Mutating a nanobody against the UPF0102 protein XD89_0222

The target was the UPF0102 protein XD89_0222 from Chloroflexota, and the binder was a nanobody (VHH) of 114 residues. All structures and binding outcomes described here were predicted by computer, not measured.

Target sequence: MAHGYRKTLGDWGEQAASTYLEKLGYEIIARNFHTRHGELDLIAMKDKCLCFIEVKTRSNHAYGLGEEAITAKKLQAMLASIAVYLESLGNEAPIEWQIDAVIVEGYKGDPAPMILHFENIGEDAL

Starting nanobody: QVQLVETGGGLVQPGGSLRLSCTASGFTFRGAMMTWYRQAPGKQRELVAVIIVLFGKTNYTDSVRGRFTISRDNTKNMVYLQMNSLKPEDTAVYYCNVWGNSSWGQGTQVTVSS

The two are predicted to dock like this:
Amino acid sequence: MAHGYRKTLGDWGEQAASTYLEKLGYEIIARNFHTRHGELDLIAMKDKCLCFIEVKTRSNHAYGLGEEAITAKKLQAMLASIAVYLESLGNEAPIEWQIDAVIVEGYKGDPAPMILHFENIGEDAL
Amino acid sequence: QVQLVETGGGLVQPGGSLRLSCTASGFTFRGAMMTWYRQAPGKQRELVAVIIVLFGKTNYTDSVRGRFTISRDNTKNMVYLQMNSLKPEDTAVYYCNVWGNSSWGQGTQVTVSS
Repeated sequence: MAHGYRKTLGDWGEQAASTYLEKLGYEIIARNFHTRHGELDLIAMKDKCLCFIEVKTRSNHAYGLGEEAITAKKLQAMLASIAVYLESLGNEAPIEWQIDAVIVEGYKGDPAPMILHFENIGEDAL
Repeated sequence: QVQLVETGGGLVQPGGSLRLSCTASGFTFRGAMMTWYRQAPGKQRELVAVIIVLFGKTNYTDSVRGRFTISRDNTKNMVYLQMNSLKPEDTAVYYCNVWGNSSWGQGTQVTVSS
């Protein structure tokens, strides 16, 4: 029950983030890209820059349902998965890429969730 | 056990400034996303500002953007909220928290009145 709700809320949050990004001119290339190092939530493109987006969703209606923070361990796992993705593109890999975070706060089906977009969060770690 | 202690609130005139502090313990600070929320009387608690501690990246709700600045001190495990150009509608109890934690501190009262 609690696991199913948390996955459903996370799926809603990723969709809300996707919709938000599309309105800003991003093209969503992939969702939930899996590697042996973990999962990349969203992969999007804007202005020839490939954006790897971690989505964090928090319910404003239920106690104890917050998602995990963005940790150094999570970021290292993302970098490993990004390397896998970029290798799969070969010579077609874009020159520019970055890691973003999108924070979504609301409830499943919320027509106006609060969304905060953090661009290029990994620039100092690269 | 996550522990969060907010300080620095007070009474201030419109247009004034305050700096709130949050002492945090019981989790790995460097890997955290730290937040400030506020709750005005009769209203739901709302997010004000976020900082991704590892990178120092920040974001804000529209109502405070340009007036409030969230920052951190990694050596002291502290988060701050510098509040400038305060308005009566900023009157609230302010809470810090770490993303993912469901428990709240006592908060610190900010009152902006002429």

Residues are numbered sequentially along each chain, not by an antibody scheme.

In the starting design, CDR2 covered a largely hydrophobic surface. Its V50 and N59 lay against target L116 and F118, I52 against target F118, and L54 against target A72, while F55 reached target L75, I121, G122 and A125. Binder K57 touched target I121, and K57 and N59 hydrogen-bonded to the target backbone at N120 and H117, respectively.

From CDR1, M33 met target I103. In CDR3, W99 rested on target K56, R58 and I103 and bonded to the backbone of E67, while the backbone of binder N101 bonded to target R58. The framework also took part, with Y37 bonding to target E105 and L47 touching target M114. Each variant was made from the template, meaning the best design up to that point.

1. Predicted affinity for F55Y with K57L: compromised. The variant could not be placed reliably, so its contacts were unknown. Adding a hydroxyl near target L75 and I121 may have been costly, as may removing the lysine that bonded to target N120. Neither mutation was kept.

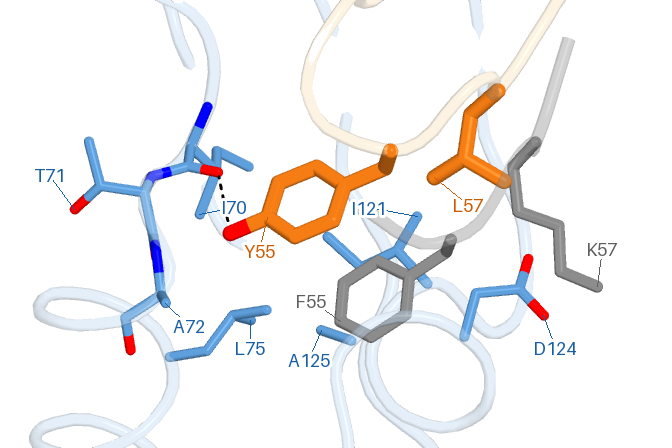
F55Y and K57L near target L75, I121 and D124, with old side chains in gray, new ones in orange and target residues in blue. Only one of the repeated predictions is pictured each time, with dashes for its possible hydrogen bonds; only those that persist from model to model count as bonds in the text.

2. Introducing V50Y, T58E and G100Q lowered the predicted affinity, and no dependable pose emerged. Tyrosine might have crowded target L116 and F118, and glutamine added a side chain where glycine had skimmed target R58, G66 and E67. These effects could not be separated from the new charge at binder position 58.

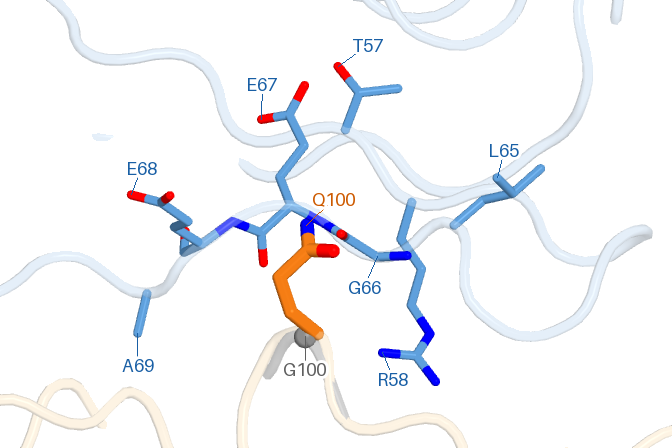
G100Q laid onto the template's pose, near target R58, G66 and E67.

3. In the G31W, L54R and N59F variant, the modelled hold on the target was weaker. Its position on the target was uncertain. All three side chains grew, and phenylalanine could not supply the hydrogen bond that N59 had made to the backbone of target H117. The starting design remained the template.

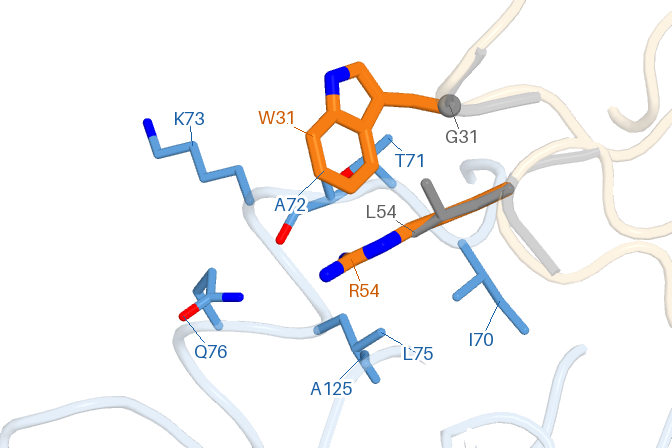
G31W and L54R laid onto the template's pose, near target I70, T71, A72 and K73.

4. The G31D variant's affinity was estimated to be far higher than the template's. Glycine had only grazed target A69, I70 and T71, whereas aspartate settled against T71. That threonine leads into a target helix containing K73. Helix starts and lysines both tend to favor nearby negative charge, which may explain so large a gain from so small an addition. G31D was carried forward.

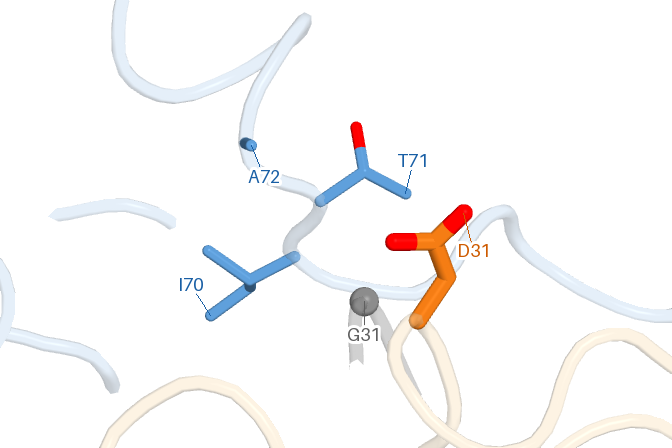
G31D beside target I70, T71 and A72.

5. The W99L variant was predicted to lose affinity. Leucine still met target K56 and R58 but no longer reached T57 or I103, and the bond from the backbone of binder N101 to target R58 disappeared. This stretch of target strands seemed to need a broader side chain, and W99 stayed.

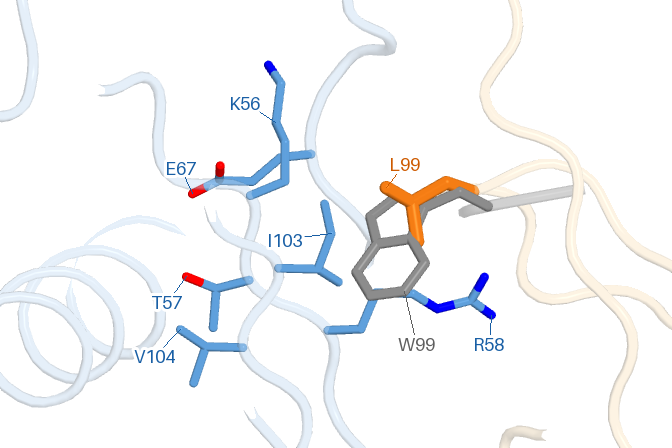
W99L among target K56, T57, R58 and I103.

6. Predicted affinity for M33I: essentially unaltered. Methionine had touched target K56 and I103, while the shorter, branched isoleucine met target I70 instead. One patch of packing was apparently traded for another of similar worth, and the mutation was not adopted.

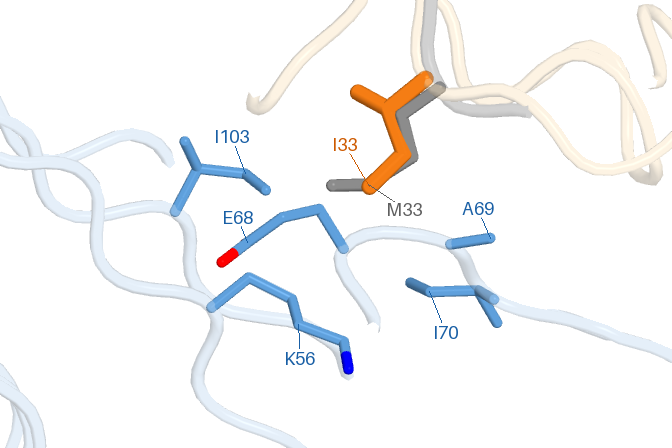
M33I near target K56, I70 and I103.

7. Introducing T58S and N101G raised the predicted affinity. The contacts did not explain why: S58 still only brushed target F118, G101 kept the backbone bond to target R58, and binder L47 left target M114. Glycine may have let CDR3 bend more comfortably, but neither mutation was tested alone. Both entered the template.

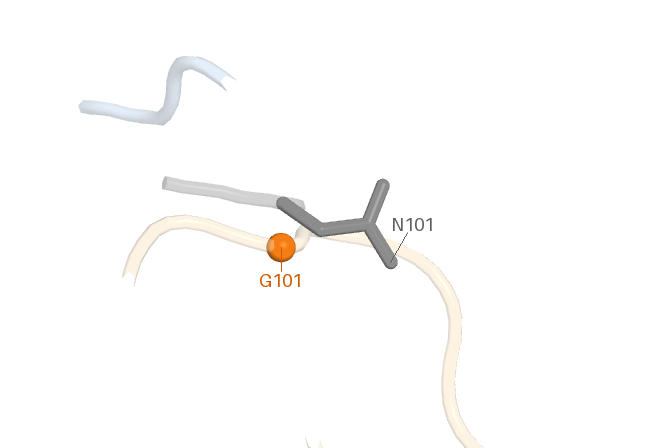
N101G, with no target residue close enough to be drawn.

8. In the D31N and S58T variant, the computed hold on the target was far weaker. Asparagine still rested on target T71, threonine remained at the edge of target F118, and binder K57 even gained a bond to the backbone of target N120. Because asparagine resembles aspartate in shape, the lost charge was a plausible cause, although the reversal at position 58 may have contributed. The template kept D31 and S58.

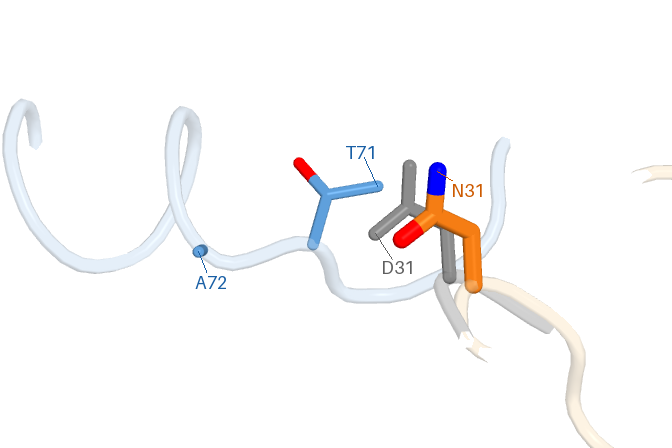
D31N beside target T71 and A72.

9. With F27M, V50F and K57R, affinity was estimated to be lower than the template's. F50 extended to target I103, and R57 formed a salt bridge with target D124 and bonds to the backbone of E119 and N120. Elsewhere, binder M33, Y37 and T61 lost contacts with target I103, R58 and M114, respectively. Position 27 had no lasting target contact but may have supported CDR1. Attractive new contacts did not add up to a better design.

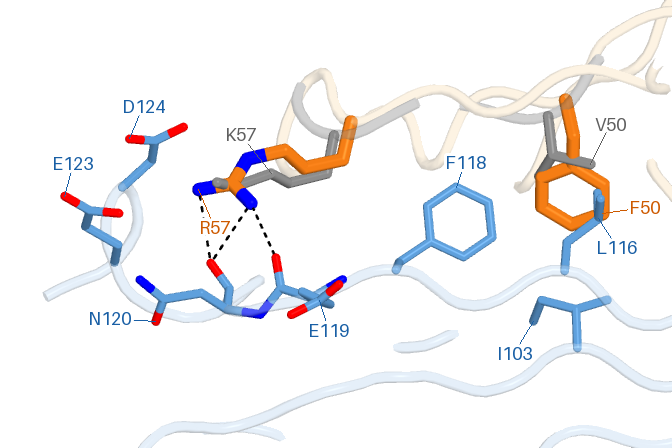
K57R and V50F near target I103, F118, N120 and D124.

10. The I52Y, G101E and S102L variant was expected to lose a great deal of affinity. Y52 spread from target F118 to A101 and I121, and L102 met target G64. However, binder E101 lost the backbone bond to target R58, and binder Y37 lost its bond to the same arginine. Disruption there may have outweighed the added packing, and the variant was dropped.

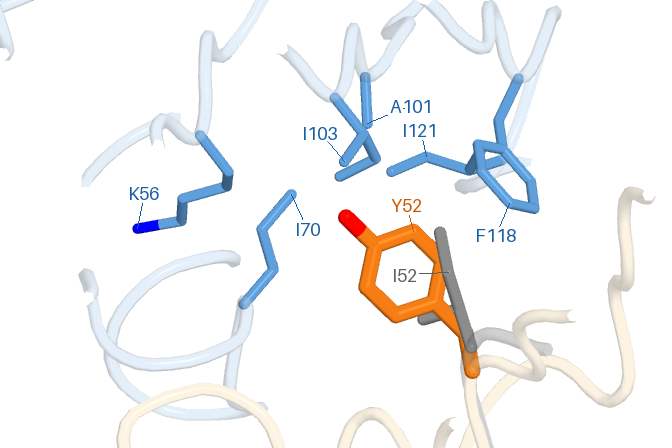
I52Y near target A101, F118 and I121.

11. Predicted affinity for D31G: severely compromised. Restoring glycine replaced the packing on target T71 with glancing contact along A69, I70 and T71. This single reversal showed that the aspartate still mattered in a template carrying S58 and G101.

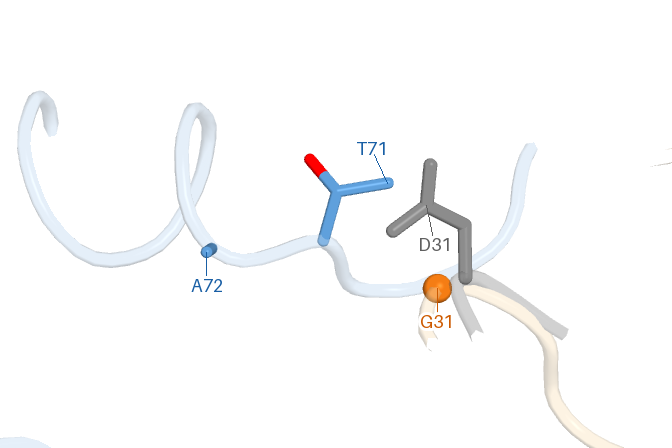
D31G beside target T71 and A72.

12. Introducing D31V, K57I and S58F sharply lowered the predicted affinity and left no trustworthy pose. Hydrophobic side chains replaced polar ones near target T71, I121 and F118. The result fitted the earlier cost of removing D31, though the CDR2 mutations could have shared the blame.

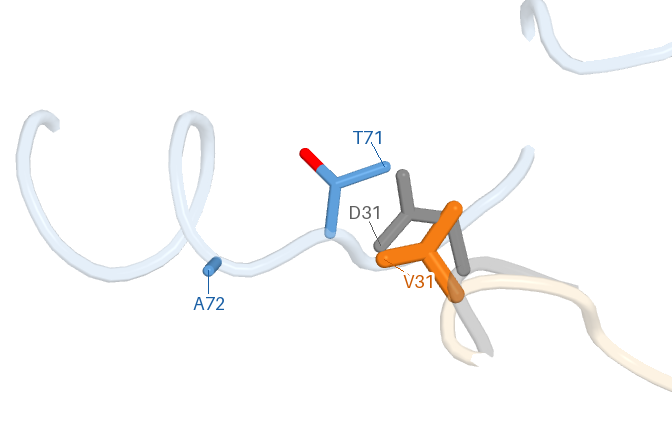
D31V laid onto the template's pose, beside target T71 and A72.

13. In the S102D variant, the modelled hold on the target was about unchanged. Aspartate leaned on target Y63, which serine had scarcely reached. This CDR3 contact probably lay too near the rim of the interface to matter much, and the template kept serine.

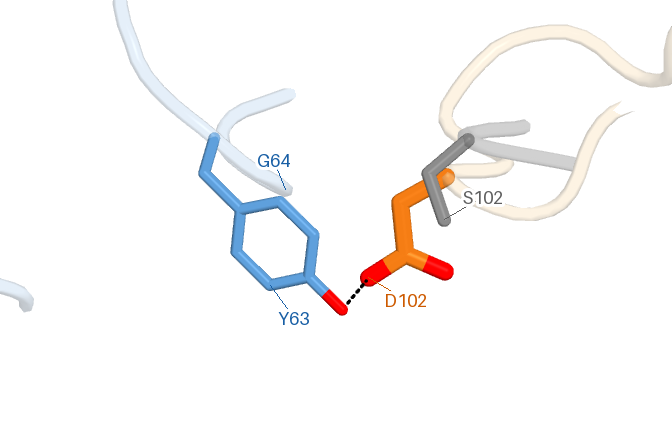
S102D beside target Y63 and G64.

14. The affinity of the M33I, I52L and W99F variant was estimated to be far higher than the template's. I33 retained target I70 and I103 and added K56, E68 and A69. L52 held target F118 and added I70. F99 kept target T57, R58 and I103, added K56 and E68, and formed a backbone-to-backbone hydrogen bond with E68. Binder D31 made a similar bond with target I70, while binder F55 and V98 gained target I70 and E67, respectively. More compact side chains at 33 and 99 may have let this target loop nestle closer. M33I alone had been neutral in an earlier template, so the credit went to the combination, and all three were carried forward.

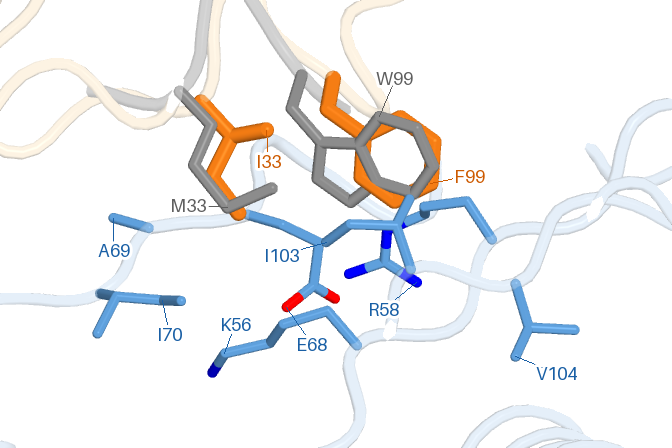
W99F and M33I among target K56, R58, E68, I70 and I103.

15. The S102D variant of the new template was predicted to keep about the same affinity. Serine had no persistent contact here, whereas aspartate touched target Y63 and bonded to the backbone of G64. An exposed hydrogen bond often just replaces one with water, which may explain the lack of benefit. Serine stayed again.

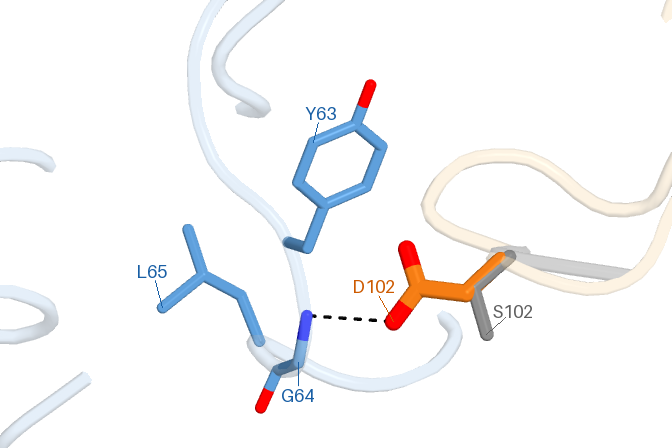
S102D near target Y63, G64 and L65.

16. Predicted affinity for N59W: severely compromised. Tryptophan still lay on target L116 and F118 but lost the bond to the backbone of H117. Farther away, binder I33 parted from target K56, E68 and A69. The bulky ring seemed both to remove a polar anchor and to disturb the fit across the interface, so N59 was retained.

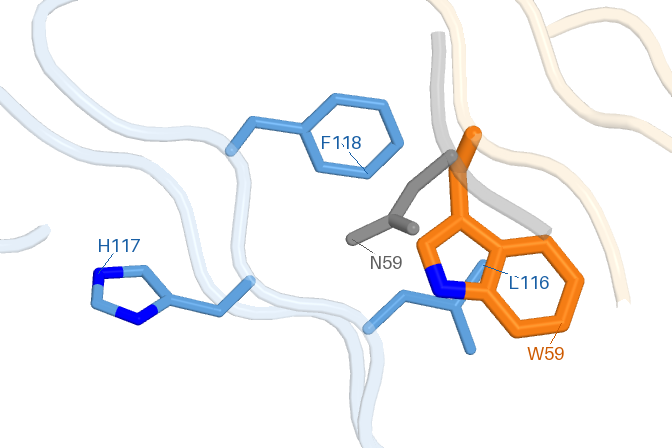
N59W beside target L116, H117 and F118.

17. Introducing D31K, L54Q and S58L greatly lowered the predicted affinity, with no reliable placement of the binder. D31K reversed the charge beside target T71, and L54Q made a hydrophobic contact with target T71 and A72 polar. Either could have hurt, and the part played by S58L was unknown.

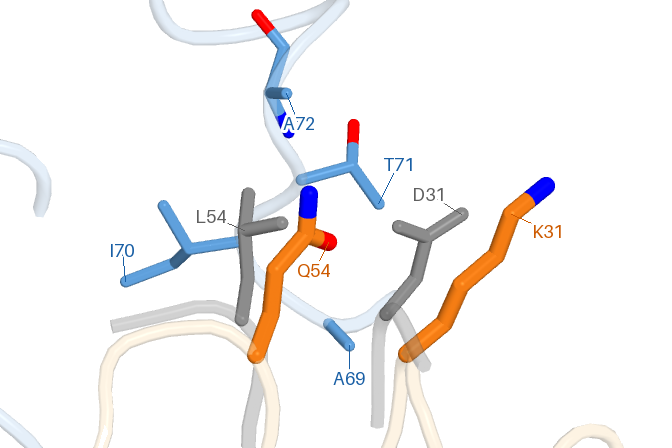
L54Q and D31K near target I70, T71 and A72.

18. In the L54D, N59D and F99I variant, the computed hold on the target was far weaker, and the binder shifted position. D54 only skimmed target I70 through A72, and D59 lost its bond to target H117. I99 met target R58, E105 and L116, and the backbone pairing with target E68 and I70 was gone. Placing charges against nonpolar surface and removing the aromatic ring were both plausible causes.

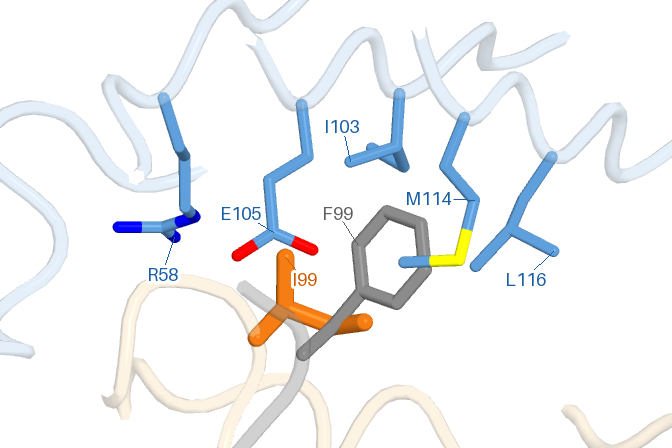
F99I near target R58, E105 and L116, with the template laid onto the variant's pose.

19. With D31H, N59Y and F99H, affinity was estimated to be far lower than the template's. No clear pose was found. Each replaced residue had hydrogen-bonded to the target backbone, at I70, H117 and E68, respectively, so the variant may have disturbed several anchors at once. It was not kept.

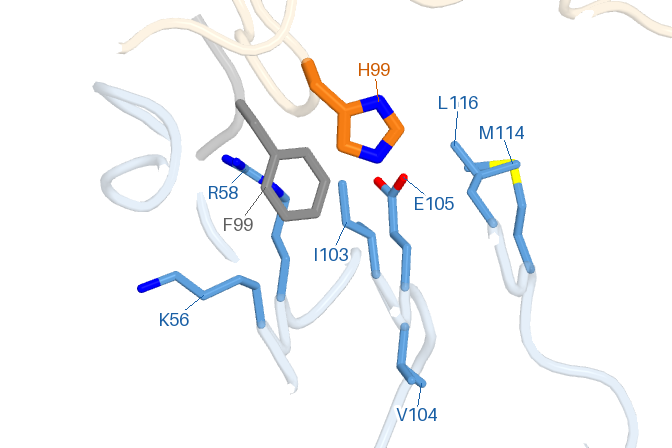
F99H near target K56, R58, I103 and E105.

The best design was variant 14, which carried G31D, M33I, I52L, T58S, W99F and N101G. It was predicted to bind far better than the starting design, and its interface was modelled with confidence.

Final nanobody: QVQLVETGGGLVQPGGSLRLSCTASGFTFRDAIMTWYRQAPGKQRELVAVILVLFGKSNYTDSVRGRFTISRDNTKNMVYLQMNSLKPEDTAVYYCNVFGGSSWGQGTQVTVSS

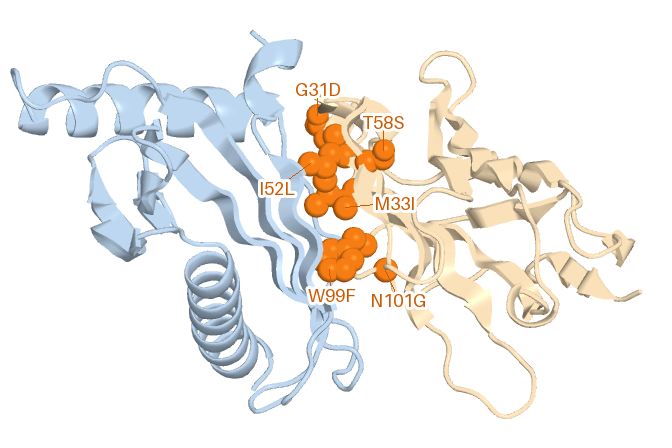
The whole final complex, with the target in pale blue, the binder in pale orange and side chains that differ from the start as orange spheres.

The predictions favored a binder that fitted closely against the target loop from E67 to T71 while covering the hydrophobic strand residues I103, L116 and F118. The clearest single preference was aspartate at binder position 31, beside target T71. Isoleucine at 33, leucine at 52 and phenylalanine at 99 were favored as a set, accompanied by backbone pairing with target E68 and I70. Position 59 suited asparagine, which could pack while bonding to the backbone of target H117. Binder V50, L54 and F55 supplied further hydrophobic packing, and K57 formed a salt bridge with target D124, although none was mutated alone. S58 and G101 helped as a pair.

The predictions argued against removing D31, putting tryptophan at 59 or reducing position 99 to leucine. Less directly, they disfavored aromatic bulk at 50 and 52 and polar or charged residues at 54. Extra contact from aspartate at 102 brought no clear benefit.